Interviewer: The target is a DUF3846 domain-containing protein from Oscillospiraceae: MKVVIVEPNKPAYATEIGDDYKSIHDAVGGLIEPIYFLKEQGVVMVGNEEAKLLNMEGNRRFPEGIVAGPFIICGDNGEDFCSLTDEQCAKYVDMFSQPHTITQDEVEQDMKIEISFF

The starting design is a 93-residue minibinder: RERERDLYQIVIVVDERPRGARERRRNRRLRELRDESYEAYLRRLARLVARRVFPKHPDFRPLDDTIQAHLDDQGRLRIEVLARRLSDEERLQ

Here is the predicted structure of the unmutated complex.
């Protein structure tokens, strides 16, 4: 499966991984979370659902919020994750070529934690 | 001038992104491979959240054995834990 990998403090790159859940799990460092911040149909980000709780580094900033930890970009055909086209790989390698500077304080603020005392 | 209560119930709500049925199915399979029940998973998340939150509330010491977690009606992680309020003397120790 052709994907784009985006890691904290690194430019994105295209590579090939297995199309099974274990390969995606290992690429993001844990349990997977689909993220719907990209506007292109048939393309999805897949991140780590525990990334902020595990205090992983902030990776990229979006209008919708901060993504922490590594994530991949892959195809989504409605049933399964699938390969990107070569054009899609080039598009997203370019889009995520510049790492963002994100502090751990910014990641924590993005978690939207509410606390009440009784 | 009643003595302040020693024991408080602390409720922490984390506003998580909604998860779809396909996403839940995929992650359930991965949790089965890791031999972790859903309840154990939520409690593990709750402990991670508590470690992030309680350093900001030094007046309170959580009772870790009391941590409970579930998803509320909106799919948010709701954590309930008892905590003891520390006196000024206890905080200085």
């Amino acid at each position: 499966m052709k994907v784009v990998i985006v890691e904290p403090n690194k430019p994105a790159y295209a590579t090939e991984i297995g199309d099974d859940y274990k390969s995606i799990h290992d690429a993001v460092g844990g349990l997977i979370e689909p993220i719907y911040f990209l506007k292109e149909q048939g393309v999805v980000m897949v991140g780590n659902e525990e990334a902020k709780l595990l205090n992983m580094e902030g990776n990229r900033r979006f209008p919708e919020g901060i993504v922490a930890g590594p994530f991949i970009i892959c195809g989504d055909n409605g049933e399964d994750f699938c390969s990107l086209t070569d054009e899609q790989c080039a598009k997203y390698v370019d889009m995520f070529s510049q790492p963002h500077t994100i502090t751990q304080d910014e990641v924590e603020q993005d978690m939207k934690i509410e606390i009440s005392f009784f | 001038r009643e003595r302040e209560r020693d024991l408080y119930q602390i409720v922490i709500v984390v506003d998580e992104r909604p998860r779809g049925a396909r996403e839940r199915r995929r992650n359930r399979r991965l949790r089965e491979l890791r031999d972790e029940s859903y309840e154990a998973y939520l409690r593990r998340l709750a402990r991670l959240v508590a470690r992030r939150v309680f350093p900001k509330h030094p007046d309170f010491r959580p009772l870790d054995d009391t941590i409970q977690a579930h998803l509320d009606d909106q799919g948010r992680l709701r954590i309930e834990v008892l905590a003891r309020r520390l006196s000024d003397e206890e905080r200085l120790q």

Where do they meet?

Designer: The binder's first strand pairs with target residues Glu114 to Phe118. Its second helix lies near target Ile32 and Asp76, and its third meets target Glu50, Leu53 and Glu108. Every structure and outcome here is a computed prediction, not a laboratory measurement.

Interviewer: If we introduce I10Q/I12N/E23I, should we expect improvement?

Designer: No, expect a large decline. Two polar replacements lose the packing against target Ile115 and Phe117, and the strand pairing slips, suggesting that hydrophobic side chains keep it aligned. Binder Ile23 makes no stable contact.

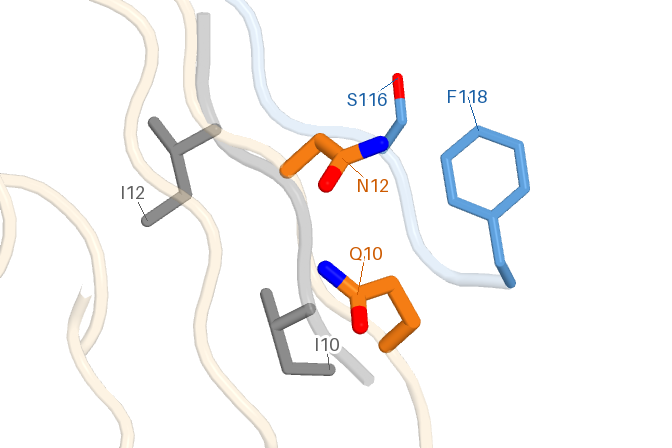
I12N and I10Q near target Ser116 and Phe118, with the old binder overlaid on the new pose, old side chains gray, new ones orange and target residues blue. Only one of the repeated predictions is pictured each time, with dashes for its possible hydrogen bonds; the text counts only contacts that most of the models share.

Interviewer: How should R5E/V11A/L48V rank against the current lead?

Designer: Below it, by prediction. Binder position 5 loses its hydrogen bond to the target's Phe118 backbone. Binder Ala11 and Val48 keep their partners but, being smaller, may cover them less fully.

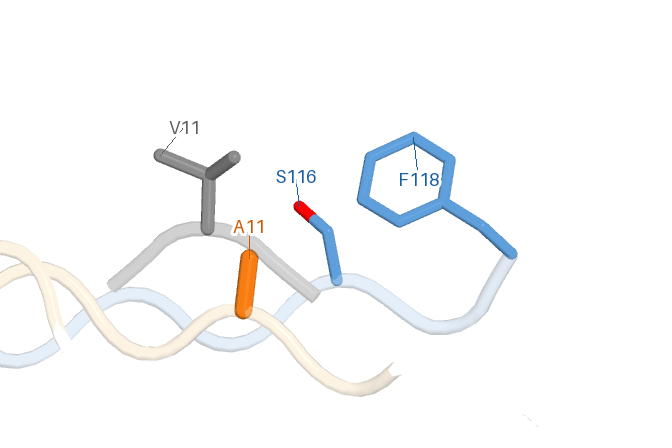
V11A beside target Ser116 and Phe118.

Interviewer: After Q9M/L45Y/F60W, how well does it bind?

Designer: Less well, the prediction says. All three positions keep their contacts, but others disappear, including binder Tyr41 against target Leu31. The bulkier rings may disturb their neighbors.

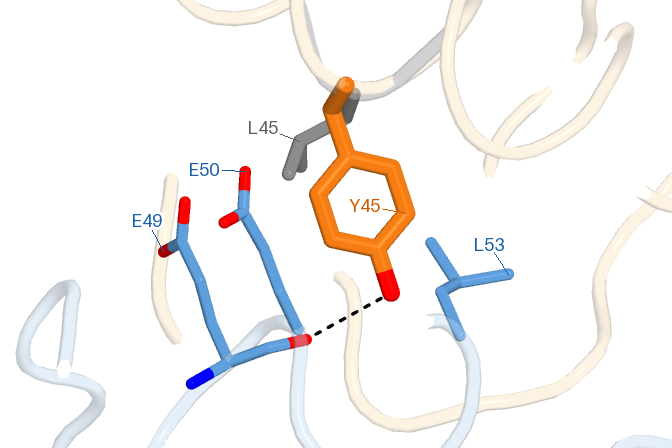
L45Y near target Glu49, Glu50 and Leu53, with the old binder overlaid on the new pose.

Interviewer: Does I12L/E23V/L45F reduce the binder's hold?

Designer: Yes, the predicted hold is reduced. The pose moves, binder Phe45 touches target Leu53 but no longer Glu50, and binder Val23 leaves target Pro34. Removing a negative charge near target Glu33 does not rescue this mutant.

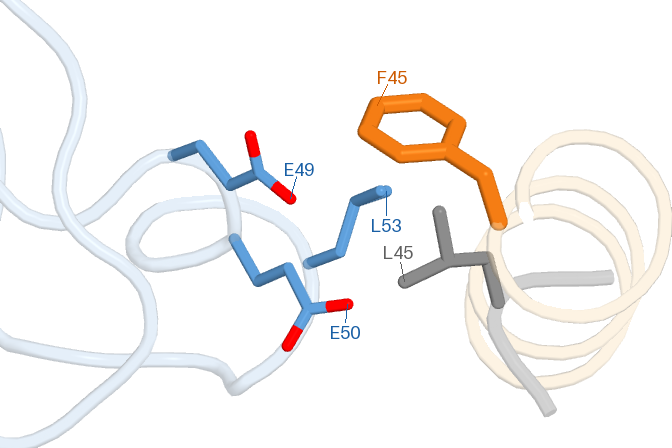
L45F beside target Glu49, Glu50 and Leu53.

Interviewer: Could I10A/V11F/K56R cost some grip?

Designer: No, the modelled grip stays about the same. Binder Ala10 loses target Ile115 but keeps Phe117, binder Phe11 rests against target Phe118, and binder Arg56 preserves the salt bridge to target Glu108. New packing by binder Tyr8 may offset the loss.

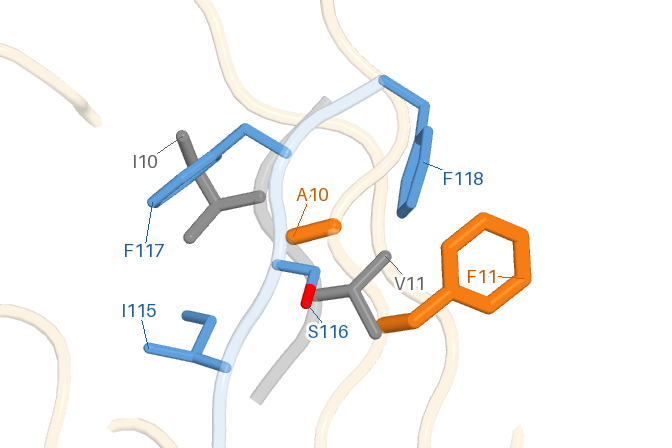
V11F and I10A along target Ile115 to Phe118.

Interviewer: Should we expect R44Y/L45S/F60D to improve the binder?

Designer: No, expect a steep decline. No reliable pose emerges. The replacements remove side chains that paired with target Glu50 and covered Leu53 and Phe117, so several anchors may fail together.

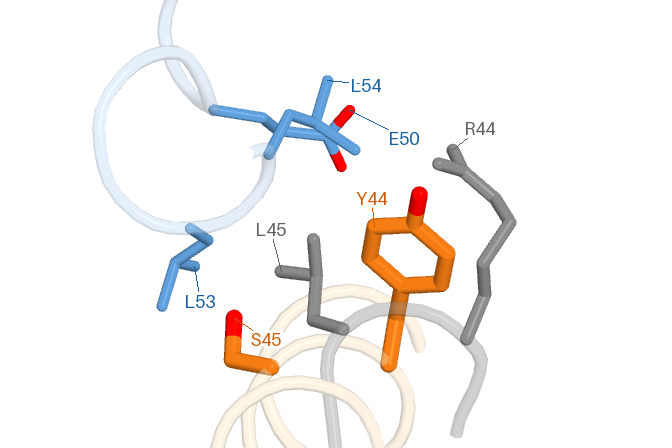
L45S and R44Y with target Glu50, Leu53 and Leu54.

Interviewer: Where does I10N/D15E/R76W rank?

Designer: Below the current lead in predicted binding. Binder Glu15 gains a backbone hydrogen bond with target Lys112, but binder Trp76 finds no lasting partner. Binder Asn10 loses target Ile115, and its amide probably suits that hydrophobic surface poorly.

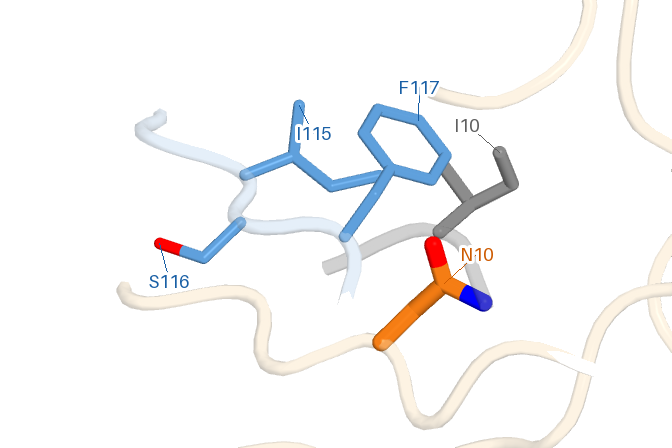
I10N beside target Ile115, Ser116 and Phe117.

Interviewer: How well does it bind after V13I/R44W/L48M?

Designer: Much less well, as modelled. Binder Ile13 keeps its strand pairing, but binder Trp44 trades the salt bridge to target Glu50 for contact with Leu54. Binder Met48 only grazes target Leu53 and Leu54.

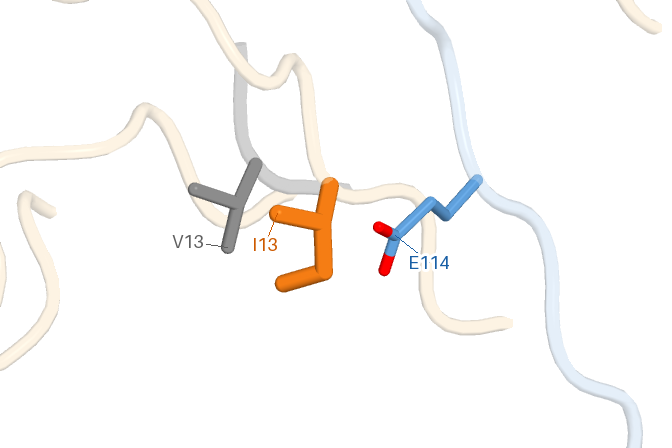
V13I opposite target Glu114.

Interviewer: Does D15S/N27Q/L45R reduce the hold?

Designer: No, the predicted hold becomes much firmer, and this mutant becomes the current lead. Binder Ser15 extends the backbone pairing to target Lys112. Binder Arg45 exchanges packing for a hydrogen bond to the target's Glu49 backbone, while binder Arg44 adds a salt bridge to that glutamate. Binder Gln27 lets go of target Ile32. Longer pairing and positive charge beside an acidic patch plausibly help, but no replacement can take individual credit.

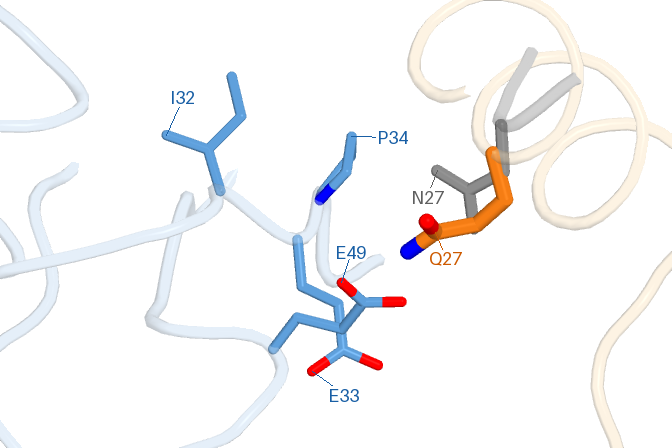
N27Q near target Ile32, Glu33, Pro34 and Glu49, with the old binder overlaid on the new pose.

Interviewer: Could I12A/V14I/R44K loosen the grip?

Designer: Yes, the computed grip loosens sharply. Binder Ala12 scarcely reaches target Ile115, although binder Ile14 still meets target Ile113. Binder Lys44 keeps target Glu50 but loses Glu49 and Leu31, perhaps because lysine lacks arginine's broad, forked tip.

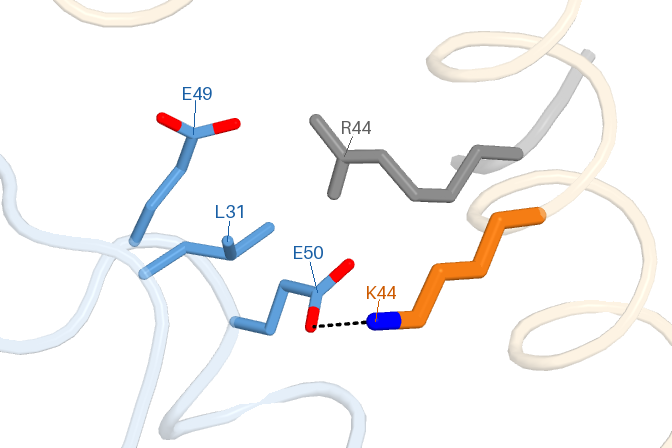
R44K beside target Leu31, Glu49 and Glu50.

Interviewer: If we introduce V13R/R26H/K56N, should binding improve?

Designer: No, expect a large decline. Binder Arg13 keeps its backbone bond, but binder His26 and Asn56 lose the salt bridges to target Asp76 and Glu108, respectively.

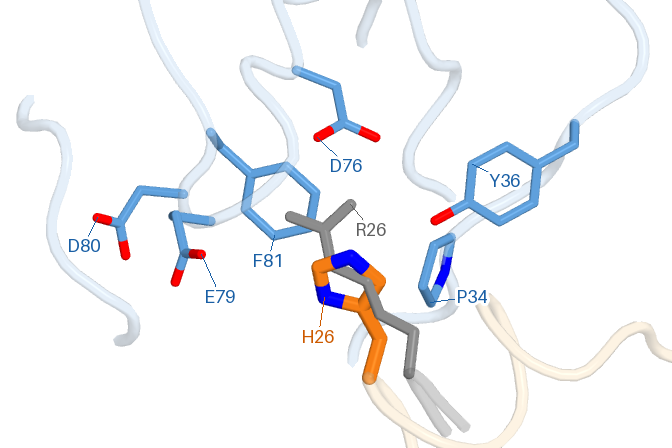
R26H among target Pro34, Tyr36, Asp76 and Phe81.

Interviewer: How should R22E/R44F/L48Q rank?

Designer: Far below the current lead, with no dependable predicted pose. Removing two positive charges and making a packing leucine polar probably mismatches this acidic, partly hydrophobic surface.

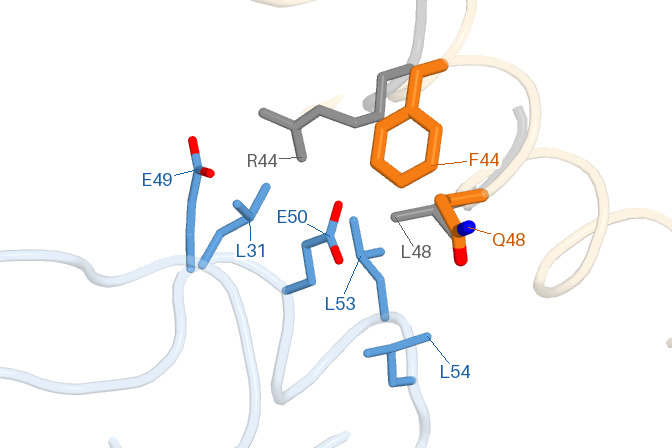
R44F and L48Q overlaid on the earlier pose, near target Leu31, Glu49, Glu50 and Leu53.

Interviewer: After V13H/S15L/R26N, how well does it bind?

Designer: Far less well, by prediction. Binder His13 and Leu15 keep the strand paired. Binder Asn26 retains target Tyr36 but loses Asp76 and Phe81. Since binder Arg22 takes over that salt bridge, the contacts do not fully explain the drop.

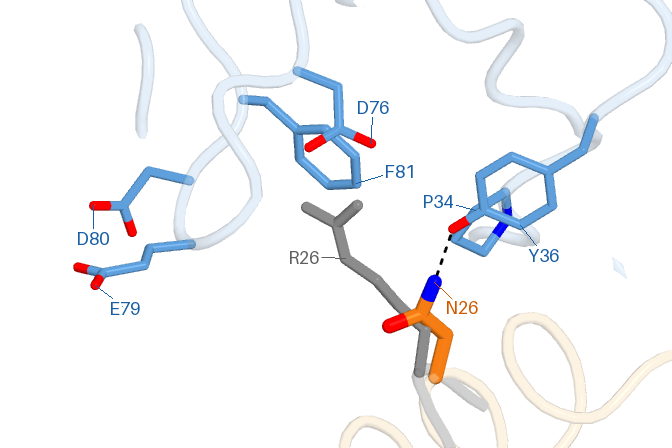
R26N among target Pro34, Tyr36, Asp76 and Phe81.

Interviewer: Does R26A/R52L/F60Y weaken the hold?

Designer: No, the expected hold is about unchanged. Binder Ala26 touches target Pro34 while binder Arg22 again picks up target Asp76, so arginine at 26 seems dispensable here. Binder Leu52 loses the bridge to target Glu108 but gains Met111, and binder Tyr60 stays against target Phe117.

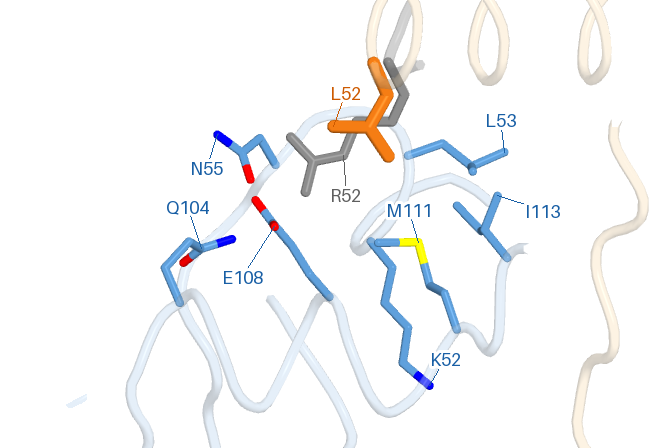
R52L among target Leu53, Asn55, Glu108 and Met111.

Interviewer: Could Y8V/I10V/R52K cost some grip?

Designer: No, the predicted grip tightens, making this the current lead. Binder Val8 largely releases target Phe118, while binder Val10 still covers target Ile115 and Phe117. Binder Lys52 keeps target Leu53, Asn55 and Glu108, adding Ile113 and a hydrogen bond to the backbone of the target's own Lys52. The slimmer lysine may fit better, though all three replacements arrive together.

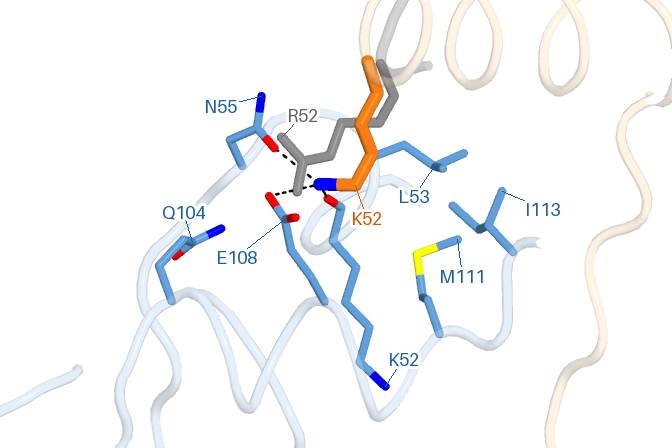
R52K among target Lys52, Leu53, Asn55, Glu108 and Ile113.

Interviewer: Should we expect improvement from Q9L/S15P/E23D?

Designer: No, expect a decline. Binder Leu9 keeps its backbone bond, and binder Asp23 still places negative charge near target Glu33. Binder Pro15 loses the backbone bond to target Lys112, plausibly because proline has no amide hydrogen and fits strands poorly.

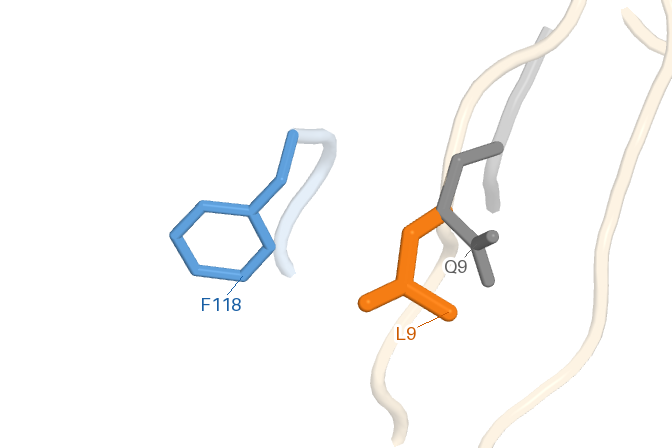
Q9L beside target Phe118.

Interviewer: Where does R26N/L30F/R44M rank?

Designer: Far below the current lead in predicted binding. Binder Asn26 keeps only target Tyr36, and binder Phe30 exchanges target Pro34 for Phe81. The binder's neutral Met44 loses both salt bridges to target Glu49 and Glu50, a likely contributor.

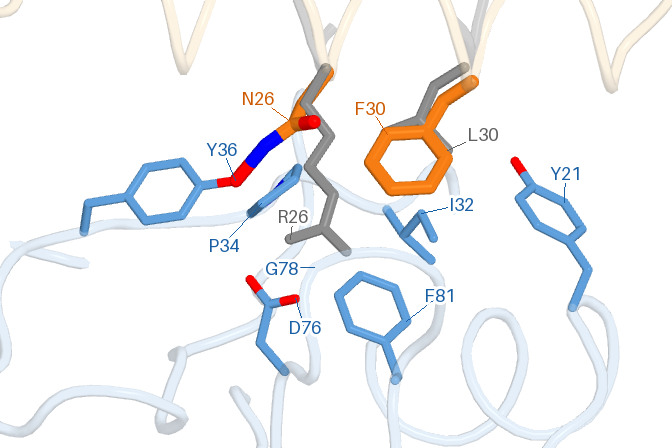
R26N and L30F among target Ile32, Pro34, Tyr36, Asp76 and Phe81.

Interviewer: Which design comes out best overall?

Designer: The one combining D15S/N27Q/L45R with Y8V/I10V/R52K. It is predicted to bind far better than the start, with a confidently modelled interface.

Its sequence is: RERERDLVQVVIVVSERPRGARERRRQRRLRELRDESYEAYLRRRARLVARKVFPKHPDFRPLDDTIQAHLDDQGRLRIEVLARRLSDEERLQ

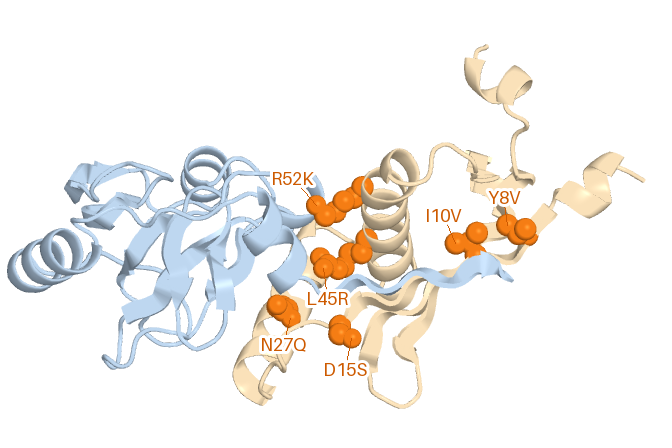
The final complex, with the target pale blue, the binder pale orange and side chains that differ from the start as orange spheres.

Interviewer: What does this target want from a binder?

Designer: Because the replacements come in groups, the lessons are inferences. The predictions favor a binder strand, positions 9 to 15, paired with target Lys112 to Phe118. It carries a hydrophobic residue such as valine at 10, isoleucine at 12, valine at 13 and serine at 15. An aromatic residue at binder position 60 helps cover target Phe117.

On the binder's third helix, they favor arginine at 44 for target Glu49 and Glu50, leucine at 48 for target Leu53, and lysine at 52 plus a positive residue at 56 for target Glu108. Every mutant replacing binder Arg44 fares far worse, whereas binder Arg26 can give way to alanine in one combination.

The predictions argue against polar residues at binder positions 10 and 12, proline at 15, aromatic rings at 45, and giving up the arginine at 44.